# Designing a minibinder against 5-formyltetrahydrofolate cyclo-ligase

Our starting design was a helical minibinder of 64 residues, set against 5-formyltetrahydrofolate cyclo-ligase from Verrucomicrobiota. Every structure and outcome we will discuss was computed, and none was measured.

Target sequence: MCTLLEQQAIWQEAEAVLFYLPAGTEPDIAPLLTKALSEGKTVAIPRYVSEQNYYEARRIKDSEHDVVPGQFSMREPHPGCALVALNQLDLALVPGVGFDLNGCRLGRGQGYYDRLLAQVPGHKCGIAFEWQIVKEIPWEPHDIRLNSILTPTRWHIVVS

Starting design: MSEQEILNIAYYEILEEYLELKKRNKKVSKKAFEELKEKYLKKYGKPGFIEKIKELFEKLKESN

Computed backbone of the complex, before any changes:
Amino acid sequence: MCTLLEQQAIWQEAEAVLFYLPAGTEPDIAPLLTKALSEGKTVAIPRYVSEQNYYEARRIKDSEHDVVPGQFSMREPHPGCALVALNQLDLALVPGVGFDLNGCRLGRGQGYYDRLLAQVPGHKCGIAFEWQIVKEIPWEPHDIRLNSILTPTRWHIVVS
Amino acid sequence: MSEQEILNIAYYEILEEYLELKKRNKKVSKKAFEELKEKYLKKYGKPGFIEKIKELFEKLKESN
Repeated sequence: MCTLLEQQAIWQEAEAVLFYLPAGTEPDIAPLLTKALSEGKTVAIPRYVSEQNYYEARRIKDSEHDVVPGQFSMREPHPGCALVALNQLDLALVPGVGFDLNGCRLGRGQGYYDRLLAQVPGHKCGIAFEWQIVKEIPWEPHDIRLNSILTPTRWHIVVS
Repeated sequence: MSEQEILNIAYYEILEEYLELKKRNKKVSKKAFEELKEKYLKKYGKPGFIEKIKELFEKLKESN
């Protein structure tokens, strides 16, 4: 799946990319993160700010030293990492519990991640295993719609 | 069929059935959720699968 994205203009032209740190049933995009760092792209990771119930994005330069244990058994960027302005993010690699081919996503929790993504102007690519692609995710007006979905076997462009 | 292929089938079935229930009732009731969980733990639950299936159900519960 990493090779499929690396061939696309949205990857090749992106200068600042929002990544996720894989957990459980999420696809492991570590090779793609390593590639982004080697190409000199800004790599940003979400960090949940529990006091205000929102996500911020922080730049990492070294996945081993800039990543620490976070809330809910999830890893996050070290608090000392520099903030990245969300409006600078060209590409977001988006995890989810499930996806449909209309760009709808079943996320986790109370929509805090959707609020983060609403502030990102760049291309939003859902990262999924094939089993996470379902017939239909119930759509709600405040949900963020993805621009594409990447699986191990295909890159699907969402057509509106 | 490999064990990972069997687990992926279980994941897909769980996800599709959960979403079908969610379409009927904006939110899956606690009773319906637990019944779905017990159904799939019985159907696919073996050493190595149990914790992975439970992990998916925890993610679905957070989404509910």

The binder met the target with its first and third helices. On helix 1, N8, Y11, Y12 and L15 gathered around the target's W131, joined by L56 from helix 3. Further along, the binder's L15, E16 and L19 lay against target V134, E16 hydrogen-bonded to the backbone of target K135, and K23 formed a salt bridge with target E136.

On helix 3, K59 hydrogen-bonded to the target loop at A23 and T25, E62 paired with target R108, and S63 reached target L106 and G107. Each trial put substitutions into the running best, initially this design, and was compared with it.

## Trial 1: Y11F and L15I

Together, Y11F and L15I probably left the binder holding the target less tightly. F11 kept target W131 but lost T25, while I15, which branches closer to the backbone than leucine, kept target W131 and V134 but lost Q132. Elsewhere, the binder's Y18 gained target L106 and its K23 stopped packing against target E136. We stayed with the starting design.

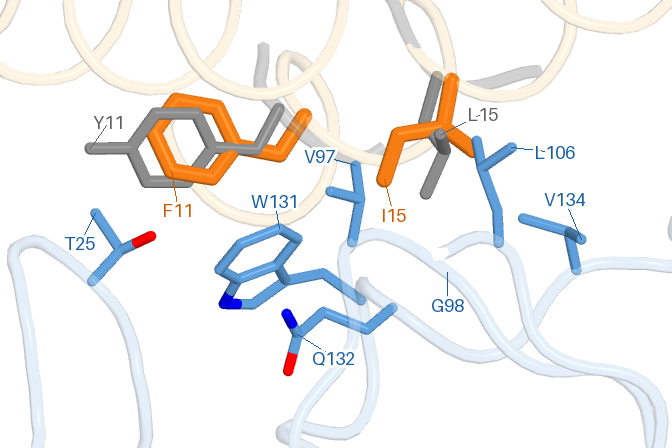
L15I and Y11F near target T25, W131, Q132 and V134, with old side chains in gray, new ones in orange and target residues in blue. Each close-up shows one of several predicted models, with close polar atoms joined by dashes; only those that persist from model to model count as bonds in the text.

## Trial 2: Y11F

When the binder took on Y11F alone, its predicted engagement with the target was enhanced. The ring still rested on target W131 and no longer reached T25, so the tyrosine hydroxyl seemed dispensable, although the contacts did not explain the gain. This also pointed to L15I as the likely liability in trial 1. Y11F became the running best.

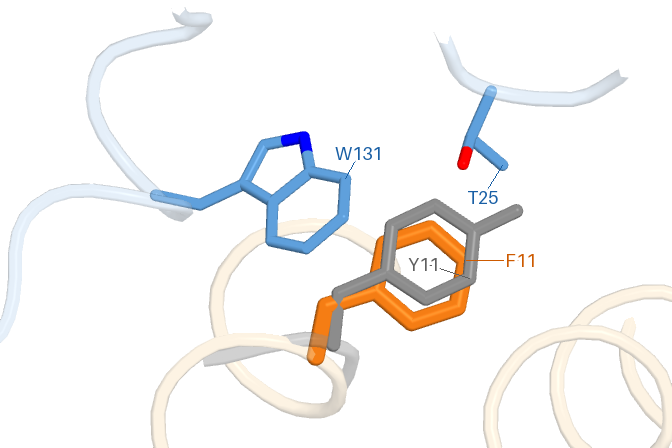
Y11F with target T25 and W131.

## Trial 3: Y12I and L15Y

Introducing Y12I and L15Y sharply lowered predicted binding. Both original residues had packed against target W131 and V134, and the variant could not be placed reliably on the target. Trading away one ring while adding a bulky one next to it may have spoiled the fit. We kept neither substitution.

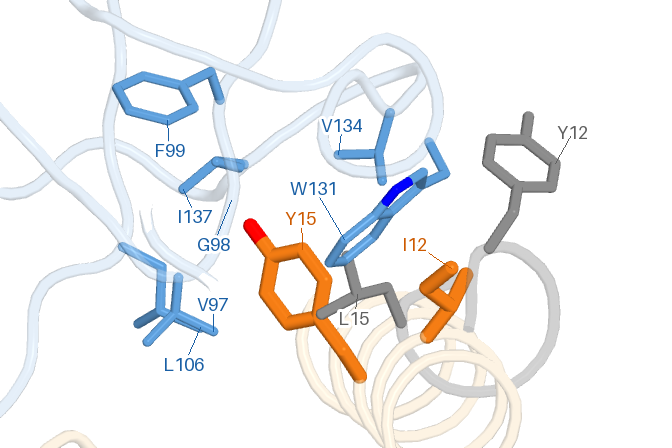
L15Y and Y12I with target residues including V97, L106, W131 and V134.

## Trial 4: N8F and E62W

N8F with E62W made predicted binding much weaker. N8 had touched target W131, and E62 had formed a salt bridge with target R108, which an uncharged tryptophan cannot do. The model found no dependable arrangement for the complex, leaving it unclear which large aromatic was responsible. The pair was dropped.

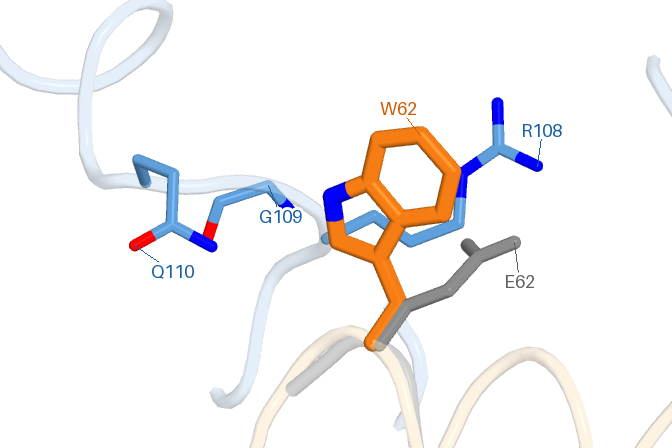
E62W with target R108, G109 and Q110.

## Trial 5: K23R

Compared with the running best, the binder carrying K23R showed a loss of predicted affinity. Lysine had formed a salt bridge with target E136, whereas arginine only grazed target E136 and P138. In this setting, keeping the positive charge was apparently not enough to keep the pairing. The running best retained lysine.

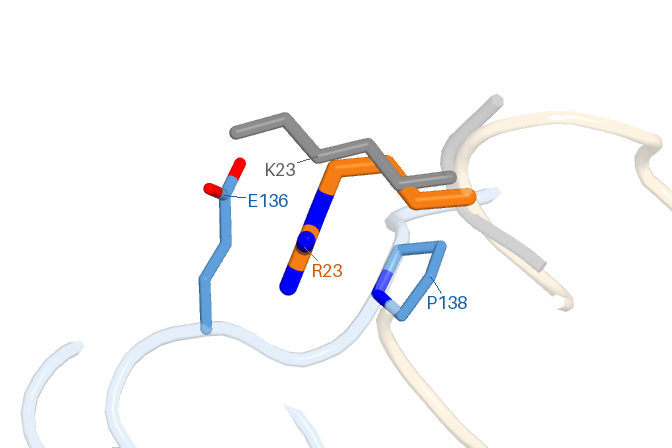
K23R with target E136 and P138.

## Trial 6: L56F

L56F probably left the binder gripping the target far less tightly. Leucine had packed against target W131, but the binder now sat differently, with F56 against target P138. The larger ring may not have fitted the original arrangement, and the substitution was set aside.

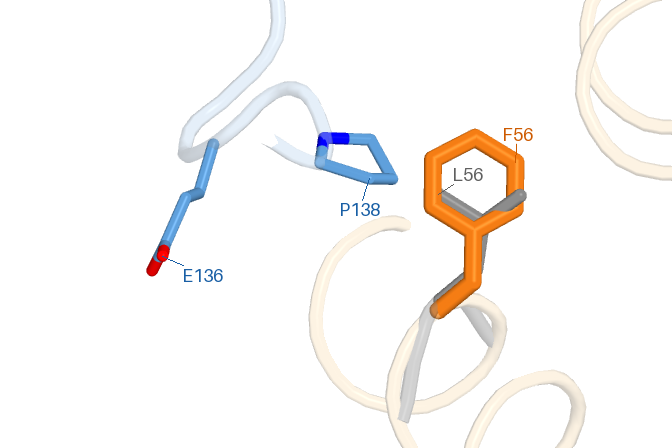
L56F with target E136 and P138, the old binder laid onto the new pose.

## Trial 7: F11N and K22L

Once the binder took on F11N and K22L, its expected engagement was severely impaired, and its position on the target became uncertain. F11 had offered a nonpolar face to target W131, while K22 had only brushed target L106. A small polar residue beside the tryptophan was the more obvious suspect, though the pairing prevented a firm assignment. Neither was kept.

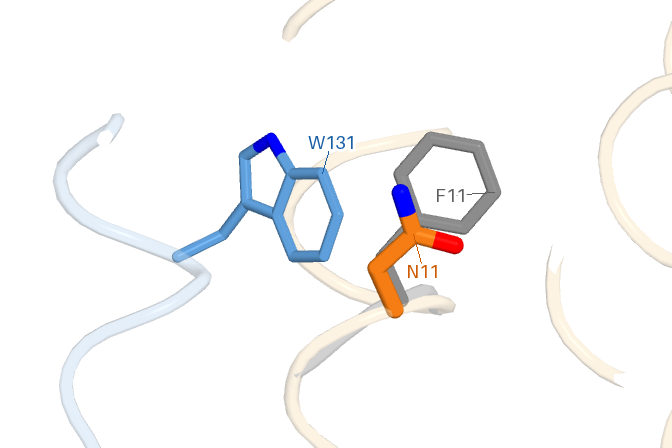
F11N with target W131, the variant laid onto the earlier design's pose.

## Trial 8: Y12H and K52A

Introducing Y12H and K52A raised predicted binding. Like tyrosine, H12 packed against target W131 and V134, but it added hydrogen bonds to the backbone of target W131 and I133. Histidine's compact ring carries nitrogens that can make such bonds while it packs.

Binder position 52 had no lasting target contact before or after. That made H12 the easier explanation, but an indirect effect of alanine, which favors helices, remained possible. Both were carried forward.

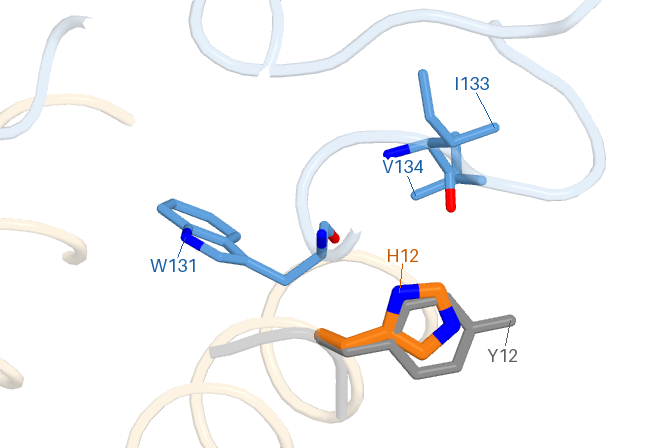
Y12H with target W131, I133 and V134.

## Trial 9: F11L and K23R

F11L with K23R made predicted binding stronger. L11 still packed against target W131, so that contact did not require a ring. R23 gave up lysine's salt bridge, instead hydrogen-bonding to the backbone of target E136 and packing against E136 and P138. On helix 3, E55 gained a hydrogen bond to the backbone of target T25, while S63 lost its bond to target G107.

Remember that K23R alone had lowered predicted affinity in trial 5. Its effect may depend on the surrounding sequence, or F11L may have outweighed it. The pair joined the running best.

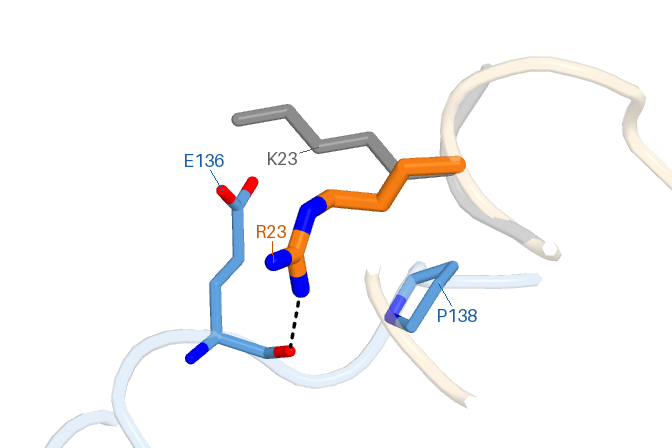
K23R with target E136 and P138.

## Trial 10: L60Y and S63T

Against the running best, the binder carrying L60Y and S63T showed a large loss of predicted affinity. L60 had only skimmed target V97 and L106. Now Y60 packed against V97, and T63 added V97 to serine's contact with L106. However, the binder's L15 lost target V97, and R23 stopped packing against target E136 and P138. Extra bulk on helix 3 may have displaced helix 1. Both were discarded.

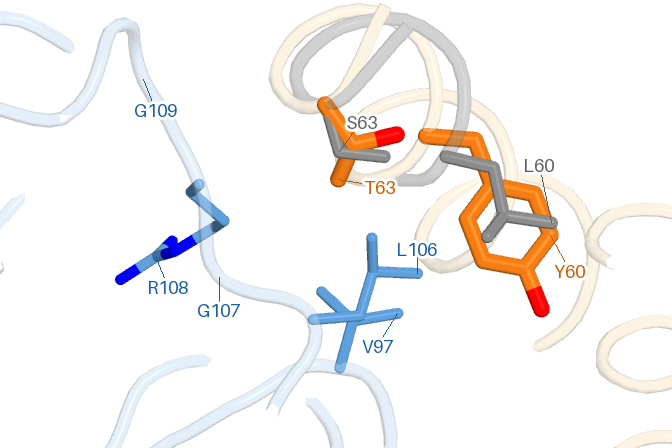
S63T and L60Y with target residues including V97, L106 and G107.

## Trial 11: L15F and L56V

L15F and L56V probably left the binder much more loosely attached. F15 kept leucine's contacts with target V97, Q132 and V134 and spread onto G98, L106 and I137. The smaller V56 still touched target W131, and the binder's S63 regained its bond to target G107. Yet L19 lost target I137, and R23 lost target P138. Touching more of the target did not evidently mean fitting it better, and both leucines stayed.

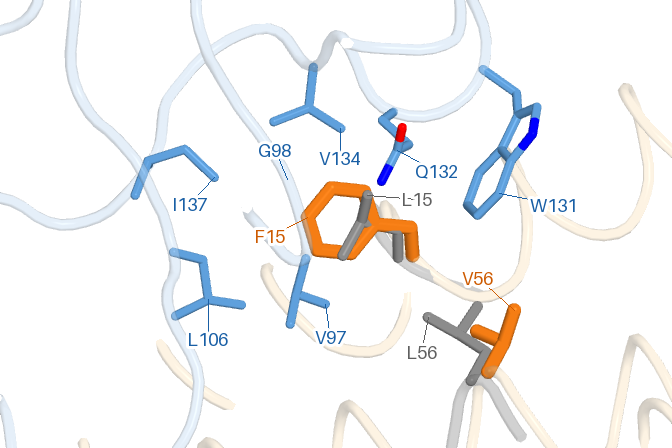
L15F and L56V with target residues including V97, L106, W131, V134 and I137.

## Trial 12: L11I and L15F

With L11I and L15F in the binder, predicted engagement was greatly impaired, and no trustworthy pose emerged. L11 had rested on target W131, and L15 on target V97, Q132 and V134. Another large loss involving F15 suggested limited room there, although it had never been tried alone. The running best stood.

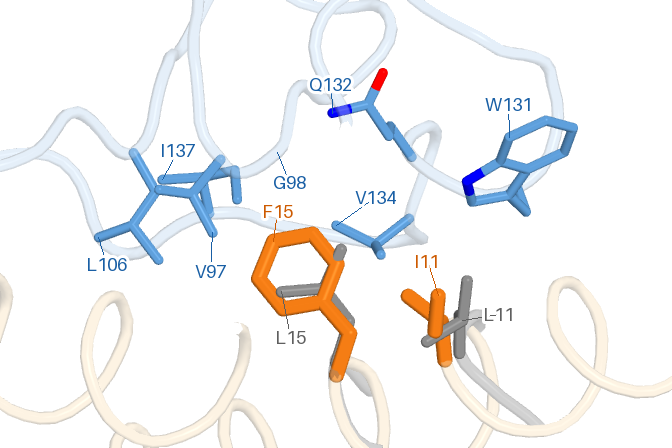
L15F and L11I with target residues including V97, W131, Q132 and V134.

## Trial 13: E16D and L60M

Introducing E16D and L60M lowered predicted binding. E16 had packed against target V134 and K135 and hydrogen-bonded to the K135 backbone. Aspartate, with the same charge but one carbon less, held no steady contact, suggesting that reach mattered. M60 merely grazed target V97, and the binder's Y18 and L19 picked up target L106. We took neither substitution forward.

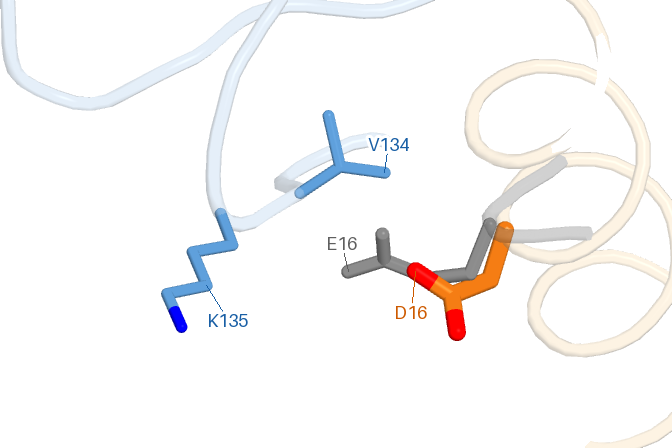
E16D with target V134 and K135.

## Trial 14: E55S

E55S made little difference to predicted binding. Glutamate had lain against target G24 and T25 and hydrogen-bonded to the T25 backbone, while the short serine made no persistent contact. Those interactions therefore seemed to contribute little on balance. With no clear gain, E55 stayed.

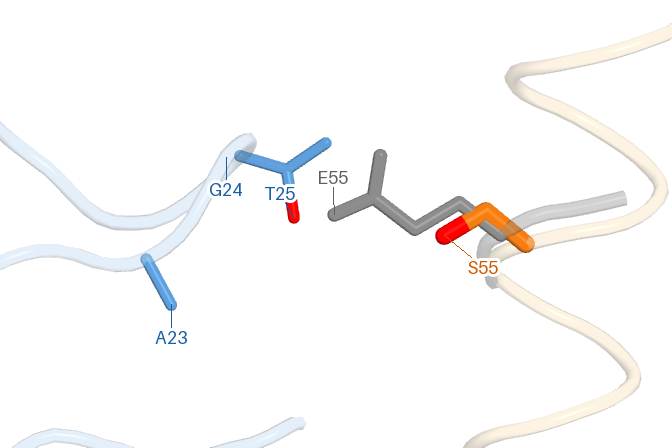
E55S with target A23, G24 and T25.

## Trial 15: N8I and H12Y

Relative to the running best, the binder carrying N8I and H12Y showed a steep loss of predicted affinity. I8 touched target W131 as asparagine had. Y12 kept its packing on W131 but lost histidine's backbone hydrogen bonds and its contact with target V134. The binder's L15 also gained target W131 and lost V97. This fitted the idea that histidine's bonds mattered, though N8I could have contributed. Neither was retained.

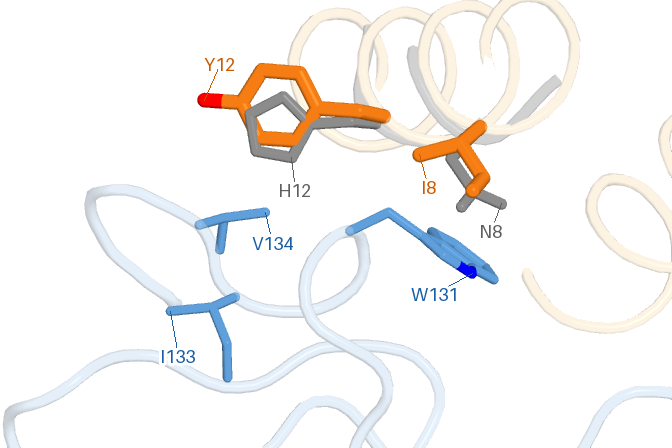
H12Y and N8I with target W131, I133 and V134.

## Trial 16: E16D and E55H

E16D and E55H probably left the binder holding on less tightly. D16 lost target K135 and scarcely reached V134, while H55 kept target G24 but lost T25. The binder's H12 also lost its bond to target I133, and R23 lost target P138. Since position 55 had tolerated serine, the shortened side chain at 16 was the likelier cause. The pair was rejected.

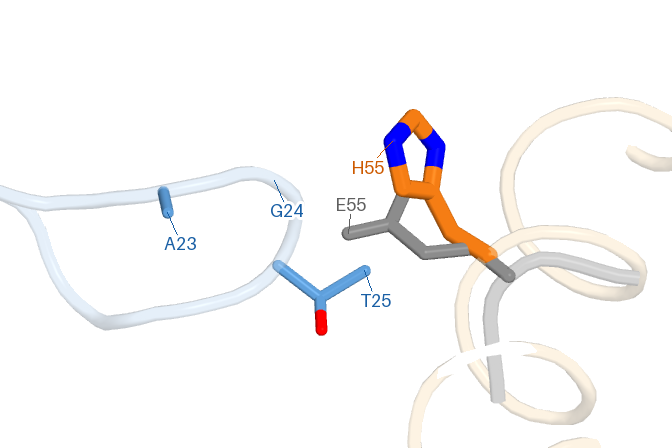
E55H with target A23, G24 and T25.

## Trial 17: Y18E and K22F

When the binder took on Y18E and K22F, its expected engagement was heavily impaired, and the model could not settle on a placement. Y18 had only brushed target L106, and K22 target L106 and P138. Such light contacts did not explain so large an effect, though a new charge near the nonpolar L106 might have played a part. Both were dropped.

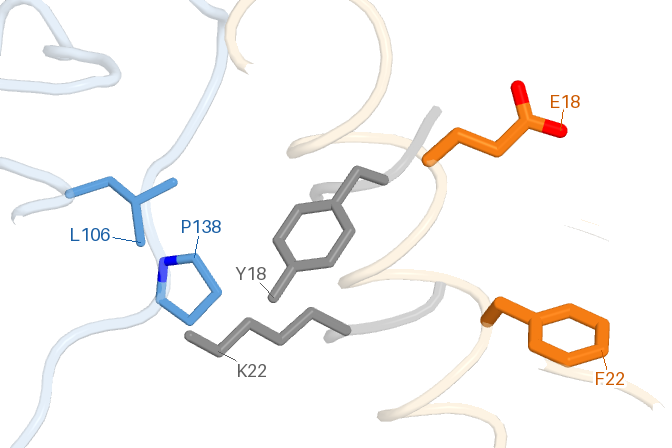
Y18E and K22F with target L106 and P138, the variant laid onto the earlier design's pose.

## Trial 18: E55M

Introducing E55M left predicted binding essentially intact. Methionine kept the contact with target G24 but lost glutamate's packing and hydrogen bond at target T25. As with serine, giving up that bond seemed to cost little. The running best was unchanged.

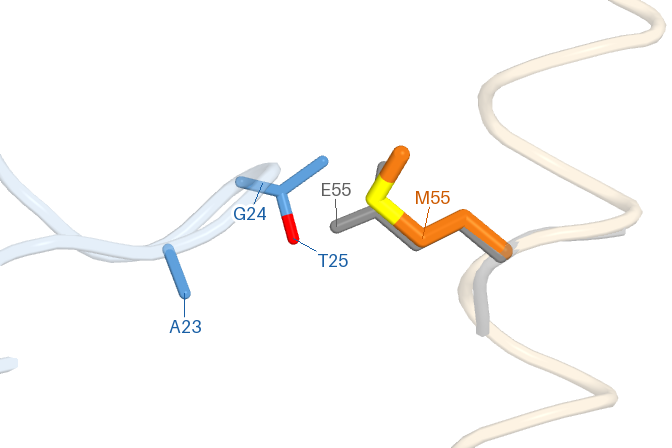
E55M with target A23, G24 and T25.

## The overall best design

The best design came from trial 9 and differed from the start by Y11L, Y12H, K23R and K52A. Its interface was modelled with confidence, and its predicted binding was far stronger than the starting design's.

Final design: MSEQEILNIALHEILEEYLELKRRNKKVSKKAFEELKEKYLKKYGKPGFIEAIKELFEKLKESN

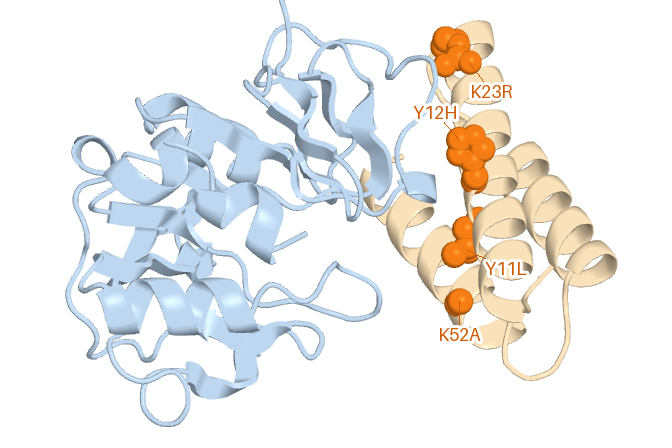
The whole final complex, with the target in pale blue, the binder in pale orange and the side chains that differ from the start as orange spheres.

## What this target wants from a binder

The predictions favored a close, moderately sized covering for target W131, supplied by the binder's N8, L11, H12 and L56. Position 11 did well with phenylalanine or leucine. Position 12 did best with histidine, which could both pack and hydrogen-bond to the target backbone. Beside them, L15 and L19 provided nonpolar contact with target V97, V134 and I137.

Along the target's following loop, the predictions favored glutamate at binder position 16, long enough to reach the K135 backbone. Position 23 met target E136 with a long basic side chain, though arginine was favored only in combination with other substitutions. On helix 3, K59 contacted target T25, V97 and R108 but was never varied, while position 55 accepted serine or methionine with little predicted change.

The predictions disfavored added bulk at binder position 56, and every variant that replaced L15 or shortened E16. Pairs that introduced large aromatics at 8, 22, 60 or 62, or asparagine at 11, also fared badly, though the individual blame remained uncertain. Overall, the models favored side chains that fitted around the target's tryptophan and reached its exposed backbone without displacing neighboring contacts.